The target is the ribonuclease P protein component of Spirochaetes bacterium DG_61: MHGKKGEIFSRKERIGKQEDIKRLFERGSRYHSKQYTLILLENDLDRLRLAVSMRRKIGGSAVRNYEKRVCREFFRREQGRFGKGFDVLIIVKERTDNFHSSYAALRGLFNRGFHSYLTVHET

The starting binder is a nanobody: QVQLVESGGGLVQAGGTLKLSCAASGSISGIQFMAWYRQAPGKQRELVASIIYRDSEGYADSVKGRFTISKDNAENTLYLRMNSLKPEDTAVYYCKALDRAGGRTSVYWGQGTQVTVSS

Backbone model:
């Protein structure tokens, strides 16, 4: 499939199995900001994967689709800064007022979360 | 395999400056997490500063604004520049590297370098 590298890469970036998403909720390390909760769980892959979840009361489908796009765009741009070997869940708790502000909030949260996690990890 | 060797420690008066180096035996550009820790006598080893991958930095509250972590991929060296040193900064300083591959984590520690801050 020539010229579909972006689409294939996007599929590899998704957490596709509900079992894996359930494991994130059950076992993952949690980090919080006002707008987002970040959940991290180690995986055995050489990449990061993303799932996005939202509070039921966040809004209708248009709002939900937009918030999902914000998180996915952030992940697309920034995942190379945080390495590999993690499944990542973002829980959207509030609507985005300004894309730039939400982007900065995600970056700060990811930075705090990964630093906190990797600081305490030992083998 | 990565070997880490710290240097640059010593005795310095309060208010002084030191720059620690952690020389690596191999490339550090792809290592997920590198950090400086310290351990004072009778205390647990604690994080001082960390860097994820390229340039995402983190600092302990006690050193923010005084210490700077940096990574020089061309020289395969991690640095800690320490300004406005206090007697409380007295400790053995350790370099750590952490990398993940295939669900396995590899952790490497240096042997440490002593920093002593006197009044």
């Amino acid at each position: 499939m020539h010229g579909k590298k972006g689409e294939i890469f996007s599929r590899k970036e998704r957490i596709g199995k509900q079992e894996d998403i359930k494991r994130l909720f059950e076992r993952g390390s949690r980090y919080h900001s006002k707008q987002y909760t970040l959940i991290l769980l180690e995986n055995d892959l050489d990449r990061l994967r993303l799932a996005v979840s939202m509070r039921r009361k966040i809004g209708g489908s248009a709002v939900r689709n937009y918030e999902k796009r914000v998180c996915r765009e952030f992940f697309r741009r920034e995942q190379g800064r945080f390495g590999k070997g993690f499944d990542v869940l973002i829980i959207v708790k509030e609507r985005t007022d300004n894309f730039h502000s939400s982007y900065a909030a995600l970056r700060g949260l990811f930075n705090r979360g990964f630093h906190s996690y990797l600081t305490v990890h030992e083998t | 395999q990565v070997q880490l060797v710290e240097s640059g420690g010593g005795l310095v008066q309060a208010g002084g400056t030191l720059k620690l180096s952690c020389a690596a035996s191999g490339s550090i550009s792809g290592i997920q997490f590198m950090a400086w820790y310290r351990q004072a006598p009778g205390k647990q080893r604690e994080l001082v500063a960390s860097i994820i991958y390229r340039d995402s930095e983190g600092y302990a509250d006690s050193v923010k604004g005084r210490f700077t972590i940096s990574k020089d991929n061309a020289e395969n060296t991690l640095y800690l520049r320490m300004n406005s040193l206090k007697p409380e900064d007295t400790a053995v300083y350790y370099c750590k590297a952490l990398d993940r591959a295939g669900g396995r984590t590899s952790v490497y520690w240096g042997q440490g370098t002593q920093v002593t801050v006197s009044s």

The site on the target takes in helical residues (R81, N111, F114, H115, L118, T119), strand residues (E42, F86) and nearby loops, including F82 to G85 and H121 to T123. Nanobody positions are numbered sequentially along the chain.

Every structure and every effect on binding here is computed, not measured. Each trial mutates the best design so far, called the parent sequence, and is judged against it.

## Trial 1: I52T and T105S

The binder's I52, in CDR2, packs against the target's F82, F114, H115 and L118. T105, in CDR3, rests on target H121 and T123. Do I52T and T105S make binding tighter or looser?

Result: Much looser, by prediction, and no reliable pose emerges. A small polar threonine may serve that largely hydrophobic patch poorly, though T105S could contribute too.

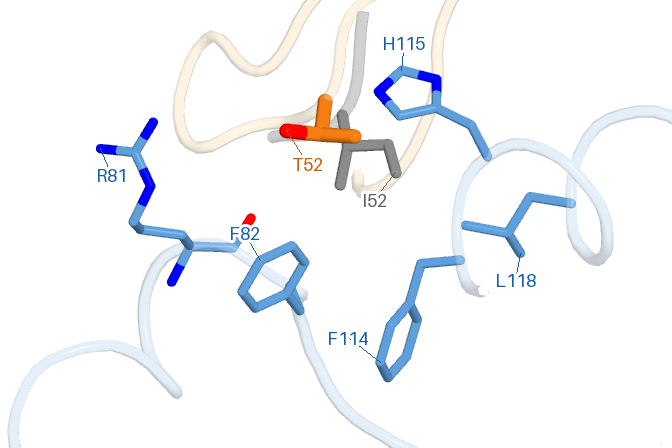
I52T overlaid on the parent's pose near F82, F114, H115 and L118, with the old side chain gray, the new one orange and target residues blue. Throughout, dashed lines are the polar contacts of just the one model drawn; the text goes by what most predictions agree on, which may be fewer bonds.

## Trial 2: F33I and S56K

F33, in CDR1, lies against target L118 and T119, while S56, in CDR2, hydrogen-bonds to target N111 and H115. Do F33I and S56K hurt binding?

Result: Yes, predicted binding falls sharply, and the binder cannot be placed with confidence. Isoleucine lacks the ring's flat surface, and a long, positive lysine may fit badly near target R81.

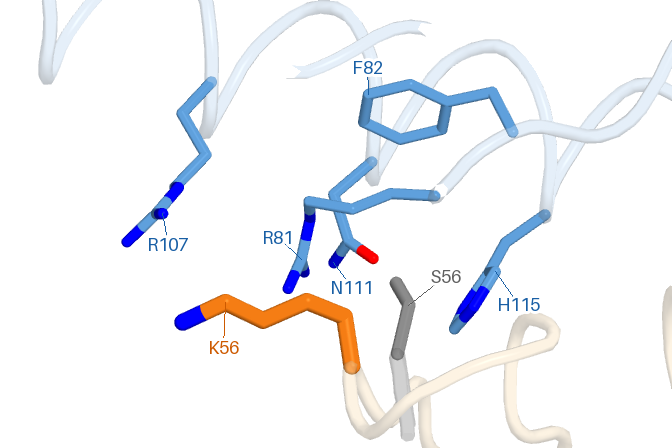
S56K beside target R81, F82, N111 and H115.

## Trial 3: K96H and R100Q

In CDR3, K96 hydrogen-bonds to the backbone of target H121. R100 forms a salt bridge with target E42, packs on it and F86, and bonds to the backbone of N43 and to K84. Do K96H and R100Q weaken binding?

Result: Yes, greatly in the model, leaving the pose uncertain. Both mutations shorten a side chain and give up a dependable positive charge, plausibly a loss beside acidic E42.

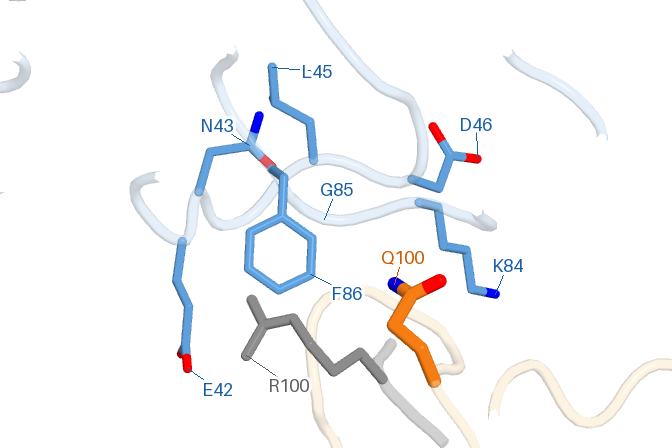
R100Q overlaid on the parent's pose near target E42, N43, K84 and F86.

## Trial 4: R100T and G102R

R100 pairs with target E42, while G102, also in CDR3, only grazes target D44. Do R100T and G102R leave binding intact?

Result: No, they are predicted to impair it severely, with no trustworthy pose. The loop keeps its net charge, so the arginine's placement may matter, or the loop may need glycine's flexibility.

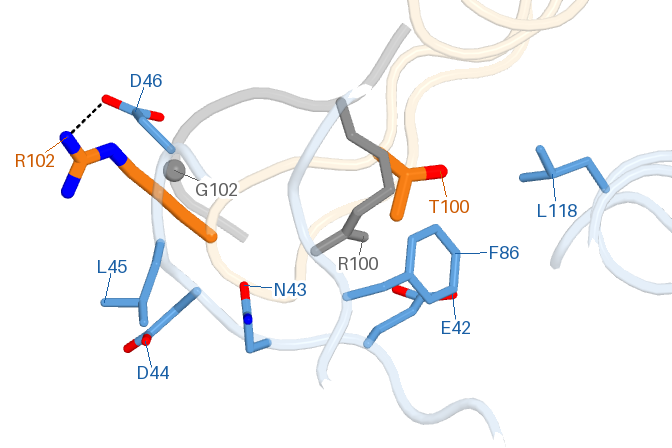
R100T and G102R near target E42, D44 and F86.

## Trial 5: Q32T and F33P

Q32, in CDR1, hydrogen-bonds to the target backbone at F82 and K84 and touches G83. F33 covers target L118 and T119. Are Q32T and F33P worth keeping?

Result: No, computed binding declines steeply and no clear docking is found. Threonine has less reach than glutamine, while proline removes the aromatic ring and may distort the loop.

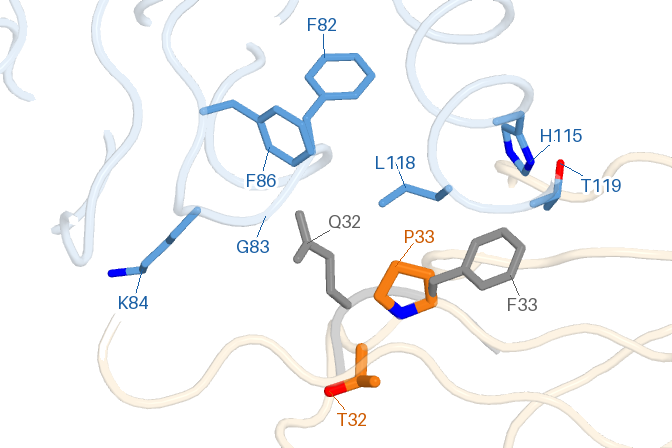
Q32T and F33P near target F82, K84, L118 and T119.

## Trial 6: E57T and T105H

E57, in CDR2, merely brushes target N111 and H115, and T105 sits against target H121 and T123. Is binding worse or better with E57T and T105H?

Result: Better, according to the prediction, and this variant becomes the parent sequence. T57 makes a backbone hydrogen bond to N111. H105 hydrogen-bonds to target E42 and keeps hold of T123, and binder K96 gains a salt bridge with target E122. These gains seem to outweigh lost bonds from binder Y37 to T119 and from R100 to N43, though neither mutation can be credited alone.

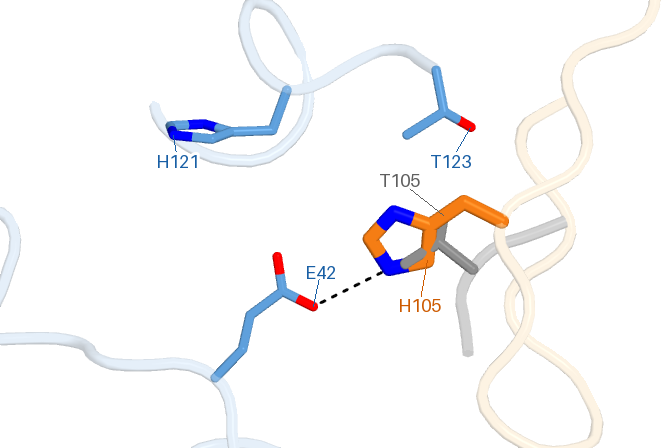
T105H with target E42, H121 and T123.

## Trial 7: I52L and S56D

I52 sits among target F82, F114, H115 and L118, and S56 bonds to target N111 and H115. Do I52L and S56D tighten or loosen binding?

Result: They loosen it greatly in the model. L52 no longer reaches L118. D56 forms a salt bridge with target R81, but binder D55 loses its own, and positions 56 and 57 both let go of N111. The new charge pair appears only to replace an existing one, at a cost nearby.

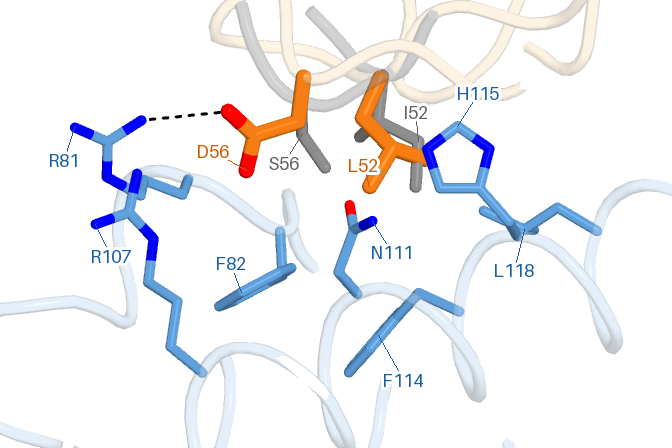
I52L and S56D among target R81, F82, N111, F114, H115 and L118.

## Trial 8: Q32R and F33L

In this parent, Q32 bonds to the backbone of target F82 and touches L118, while F33 spans L118 and T119. Do Q32R and F33L hurt binding?

Result: Yes, they hurt predicted binding. R32 gains a salt bridge with target E42 and a bond to the K84 backbone, but binder R100 loses K84 and F86, and L33 loses T119. The arginines may be competing for space, and leucine covers less of the helix.

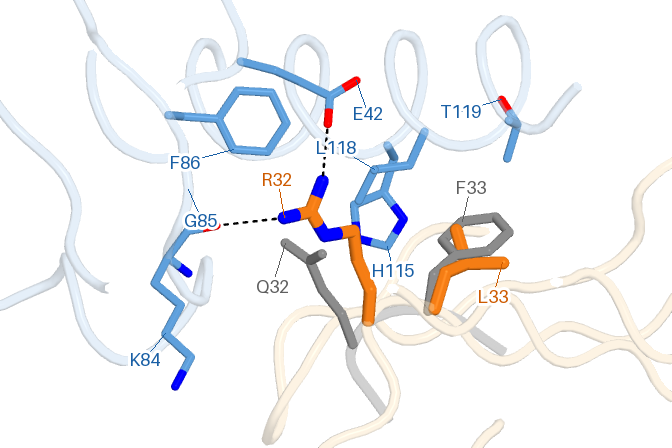
Q32R and F33L near target E42, K84, F86, L118 and T119.

## Trial 9: Y53S and T57Y

Y53, in CDR2, leans on target F82 and G83, and T57 bonds through its backbone to target N111. Do Y53S and T57Y weaken binding?

Result: No, they are predicted to strengthen it, and both join the parent sequence. S53 packs against target R81 and hydrogen-bonds to its backbone, and binder D55 also settles against R81. Y57 adds a backbone bond to H115, while binder Q32 loses its hold on F82 and L118. A smaller residue at 53 may let CDR2 sit closer, though the two effects cannot be separated.

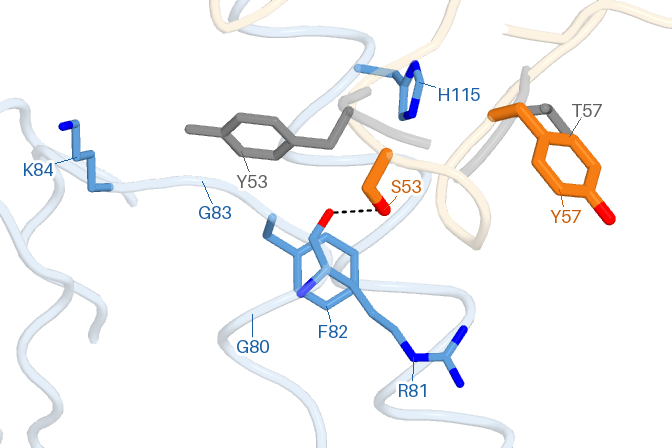
Y53S and T57Y near target R81, F82, G83 and H115.

## Trial 10: I52L and R54G

I52 still contacts target F82, F114, H115 and L118, whereas R54, in CDR2, has no lasting contact. Do I52L and R54G leave binding intact?

Result: No, modelled binding suffers badly. G54 makes a backbone bond with target R81, but binder S53 loses R81, and L52 misses both F114 and L118. Leucine has now lost L118 twice, suggesting that isoleucine's branching suits this patch better.

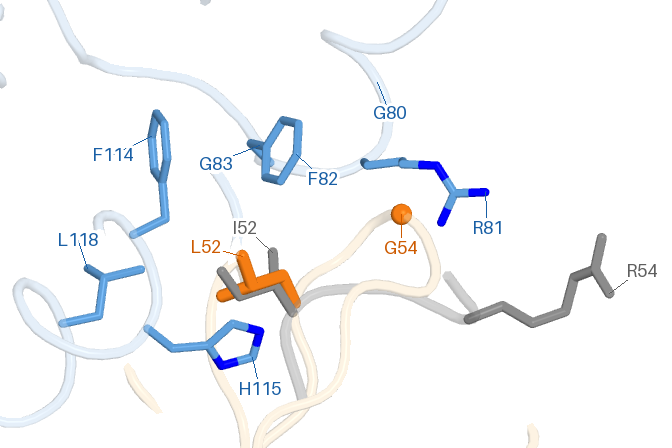
I52L and R54G near target R81, F82, F114, H115 and L118.

## Trial 11: R54G and G58Y

R54 has no steady partner on the target, and G58, also in CDR2, just skims target H115. Would R54G and G58Y be worth adopting?

Result: No, expected binding drops a long way. Y58 packs against H115, but G54 hardly touches the target and S53 again loses R81. That loss accompanies R54G both times, so glycine may unsettle the loop.

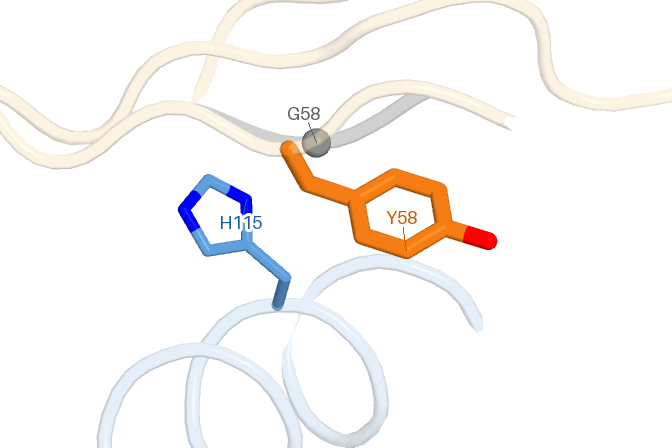
G58Y next to target H115.

## Trial 12: S56D and G58Y

S56 now packs against target R81 and F82 as well as bonding to N111 and H115, and G58 lies at the edge of H115. Is binding worse or better with S56D and G58Y?

Result: Far worse, as computed. D56 keeps the serine's contacts, Y58 adds packing on H115, and only binder D55's packing on R81 goes. The contacts do not explain so large a drop.

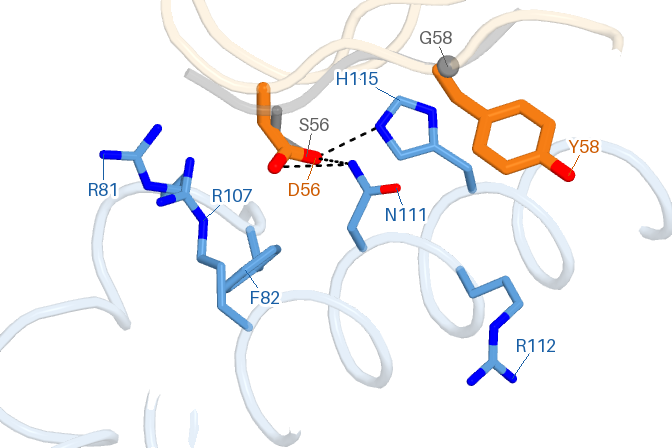
S56D and G58Y near target R81, F82, N111 and H115.

## Trial 13: Q32R and D55G

Q32 now only brushes target G83 and K84. D55, in CDR2, packs against target R81 and bonds to it through the backbone. Is binding tighter or looser with Q32R and D55G?

Result: It is predicted to be much looser. R32 gains nothing, G55 keeps only the backbone bond, and S53 loses its hydrogen bond to R81. Binder R100 loses K84, as it did with Q32R before, so both ends of the interface may be disturbed.

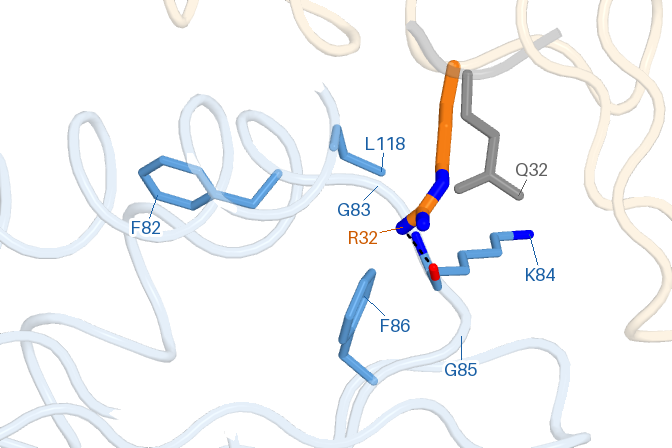
Q32R near target G83, K84, F86 and L118.

## Trial 14: R100N and S106L

R100 pairs with target E42, bonds to the backbone of K84 and G85, and rests on F86. S106, in CDR3, makes no stable contact. Do R100N and S106L hurt binding?

Result: Yes, modelled binding is weaker. N100 barely reaches the target, L106 finds no partner, and a new bond from binder Q32 to K84 does not compensate. Asparagine probably lacks the length and charge for this spot.

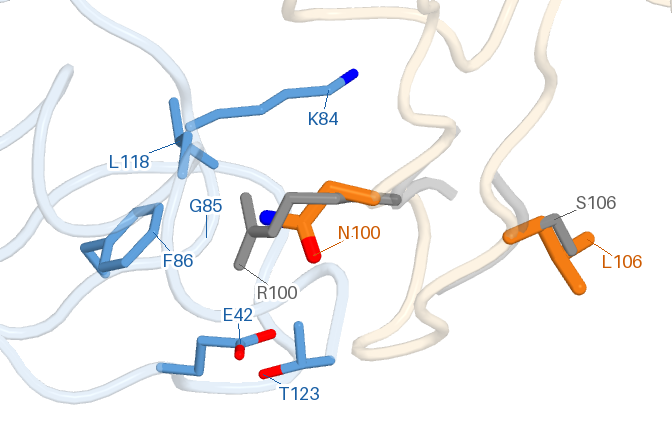
R100N and S106L near target E42, K84, G85 and F86.

## Trial 15: S50G and Y57F

S50, in CDR2, hydrogen-bonds to target H115, and the backbone of Y57 bonds to target N111 and H115. Do S50G and Y57F weaken binding?

Result: Yes, heavily by prediction, and the pose becomes unreliable. Each mutation removes a hydroxyl. Only the serine's bonds to the target, making S50G the likelier cause, though this is untested.

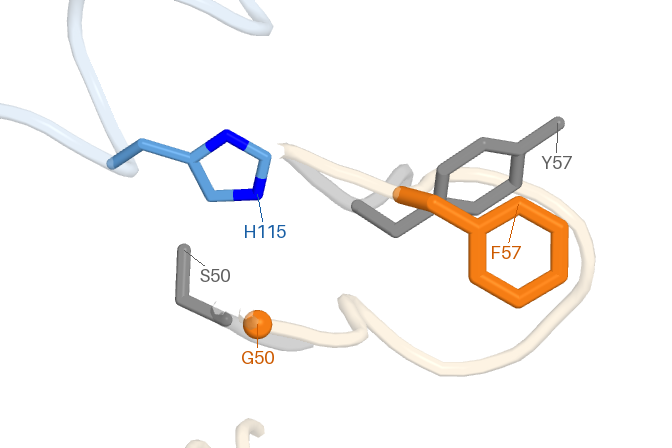
S50G and Y57F around target H115.

## Trial 16: F33Y and D55K

F33 packs against target L118 and T119, and D55 against target R81. Do F33Y and D55K leave binding intact?

Result: No, computed binding is far weaker, with no convincing pose. Lysine brings a positive charge beside R81, which may repel it, and tyrosine's hydroxyl may crowd the helix.

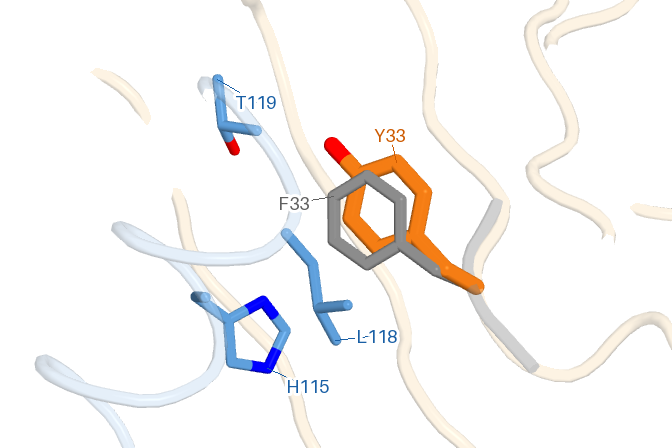
F33Y overlaid on the parent's pose near target H115, L118 and T119.

## The final design

The best design comes from trial 9 and carries Y53S, E57Y and T105H relative to the start. It is predicted to bind far better than the starting nanobody, with a confidently modelled interface.

Its sequence is: QVQLVESGGGLVQAGGTLKLSCAASGSISGIQFMAWYRQAPGKQRELVASIISRDSYGYADSVKGRFTISKDNAENTLYLRMNSLKPEDTAVYYCKALDRAGGRHSVYWGQGTQVTVSS

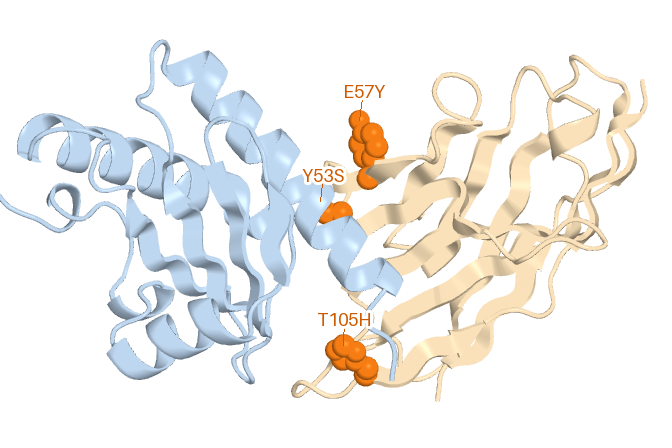
The final complex, with the target pale blue, the binder pale orange and side chains that differ from the start as orange spheres.

## What this target wants

The predictions favor a hydrophobic core, with binder I52 against target F82, F114, H115 and L118, and binder F33 over L118 and T119. Around it they favor small polar CDR2 side chains: S50 and S56 bonding to target H115, and S53 and D55 against target R81. Y57 is part of the best combination, though its bonds come from the backbone.

In CDR3 they favor long, positive side chains facing the target's glutamates, R100 at E42 and K96 at E122, with H105 also bonding to E42.

Variants fare worse when they replace I52, F33 or R100, even conservatively, or carry a charge at 56, lysine at 55, arginine at 32, tyrosine at 58, or glycine at 50, 54 or 55. Because every trial pairs mutations, these preferences are inferences. A new contact is not enough by itself, and the predictions favor those that leave the core and the hold on R81 in place.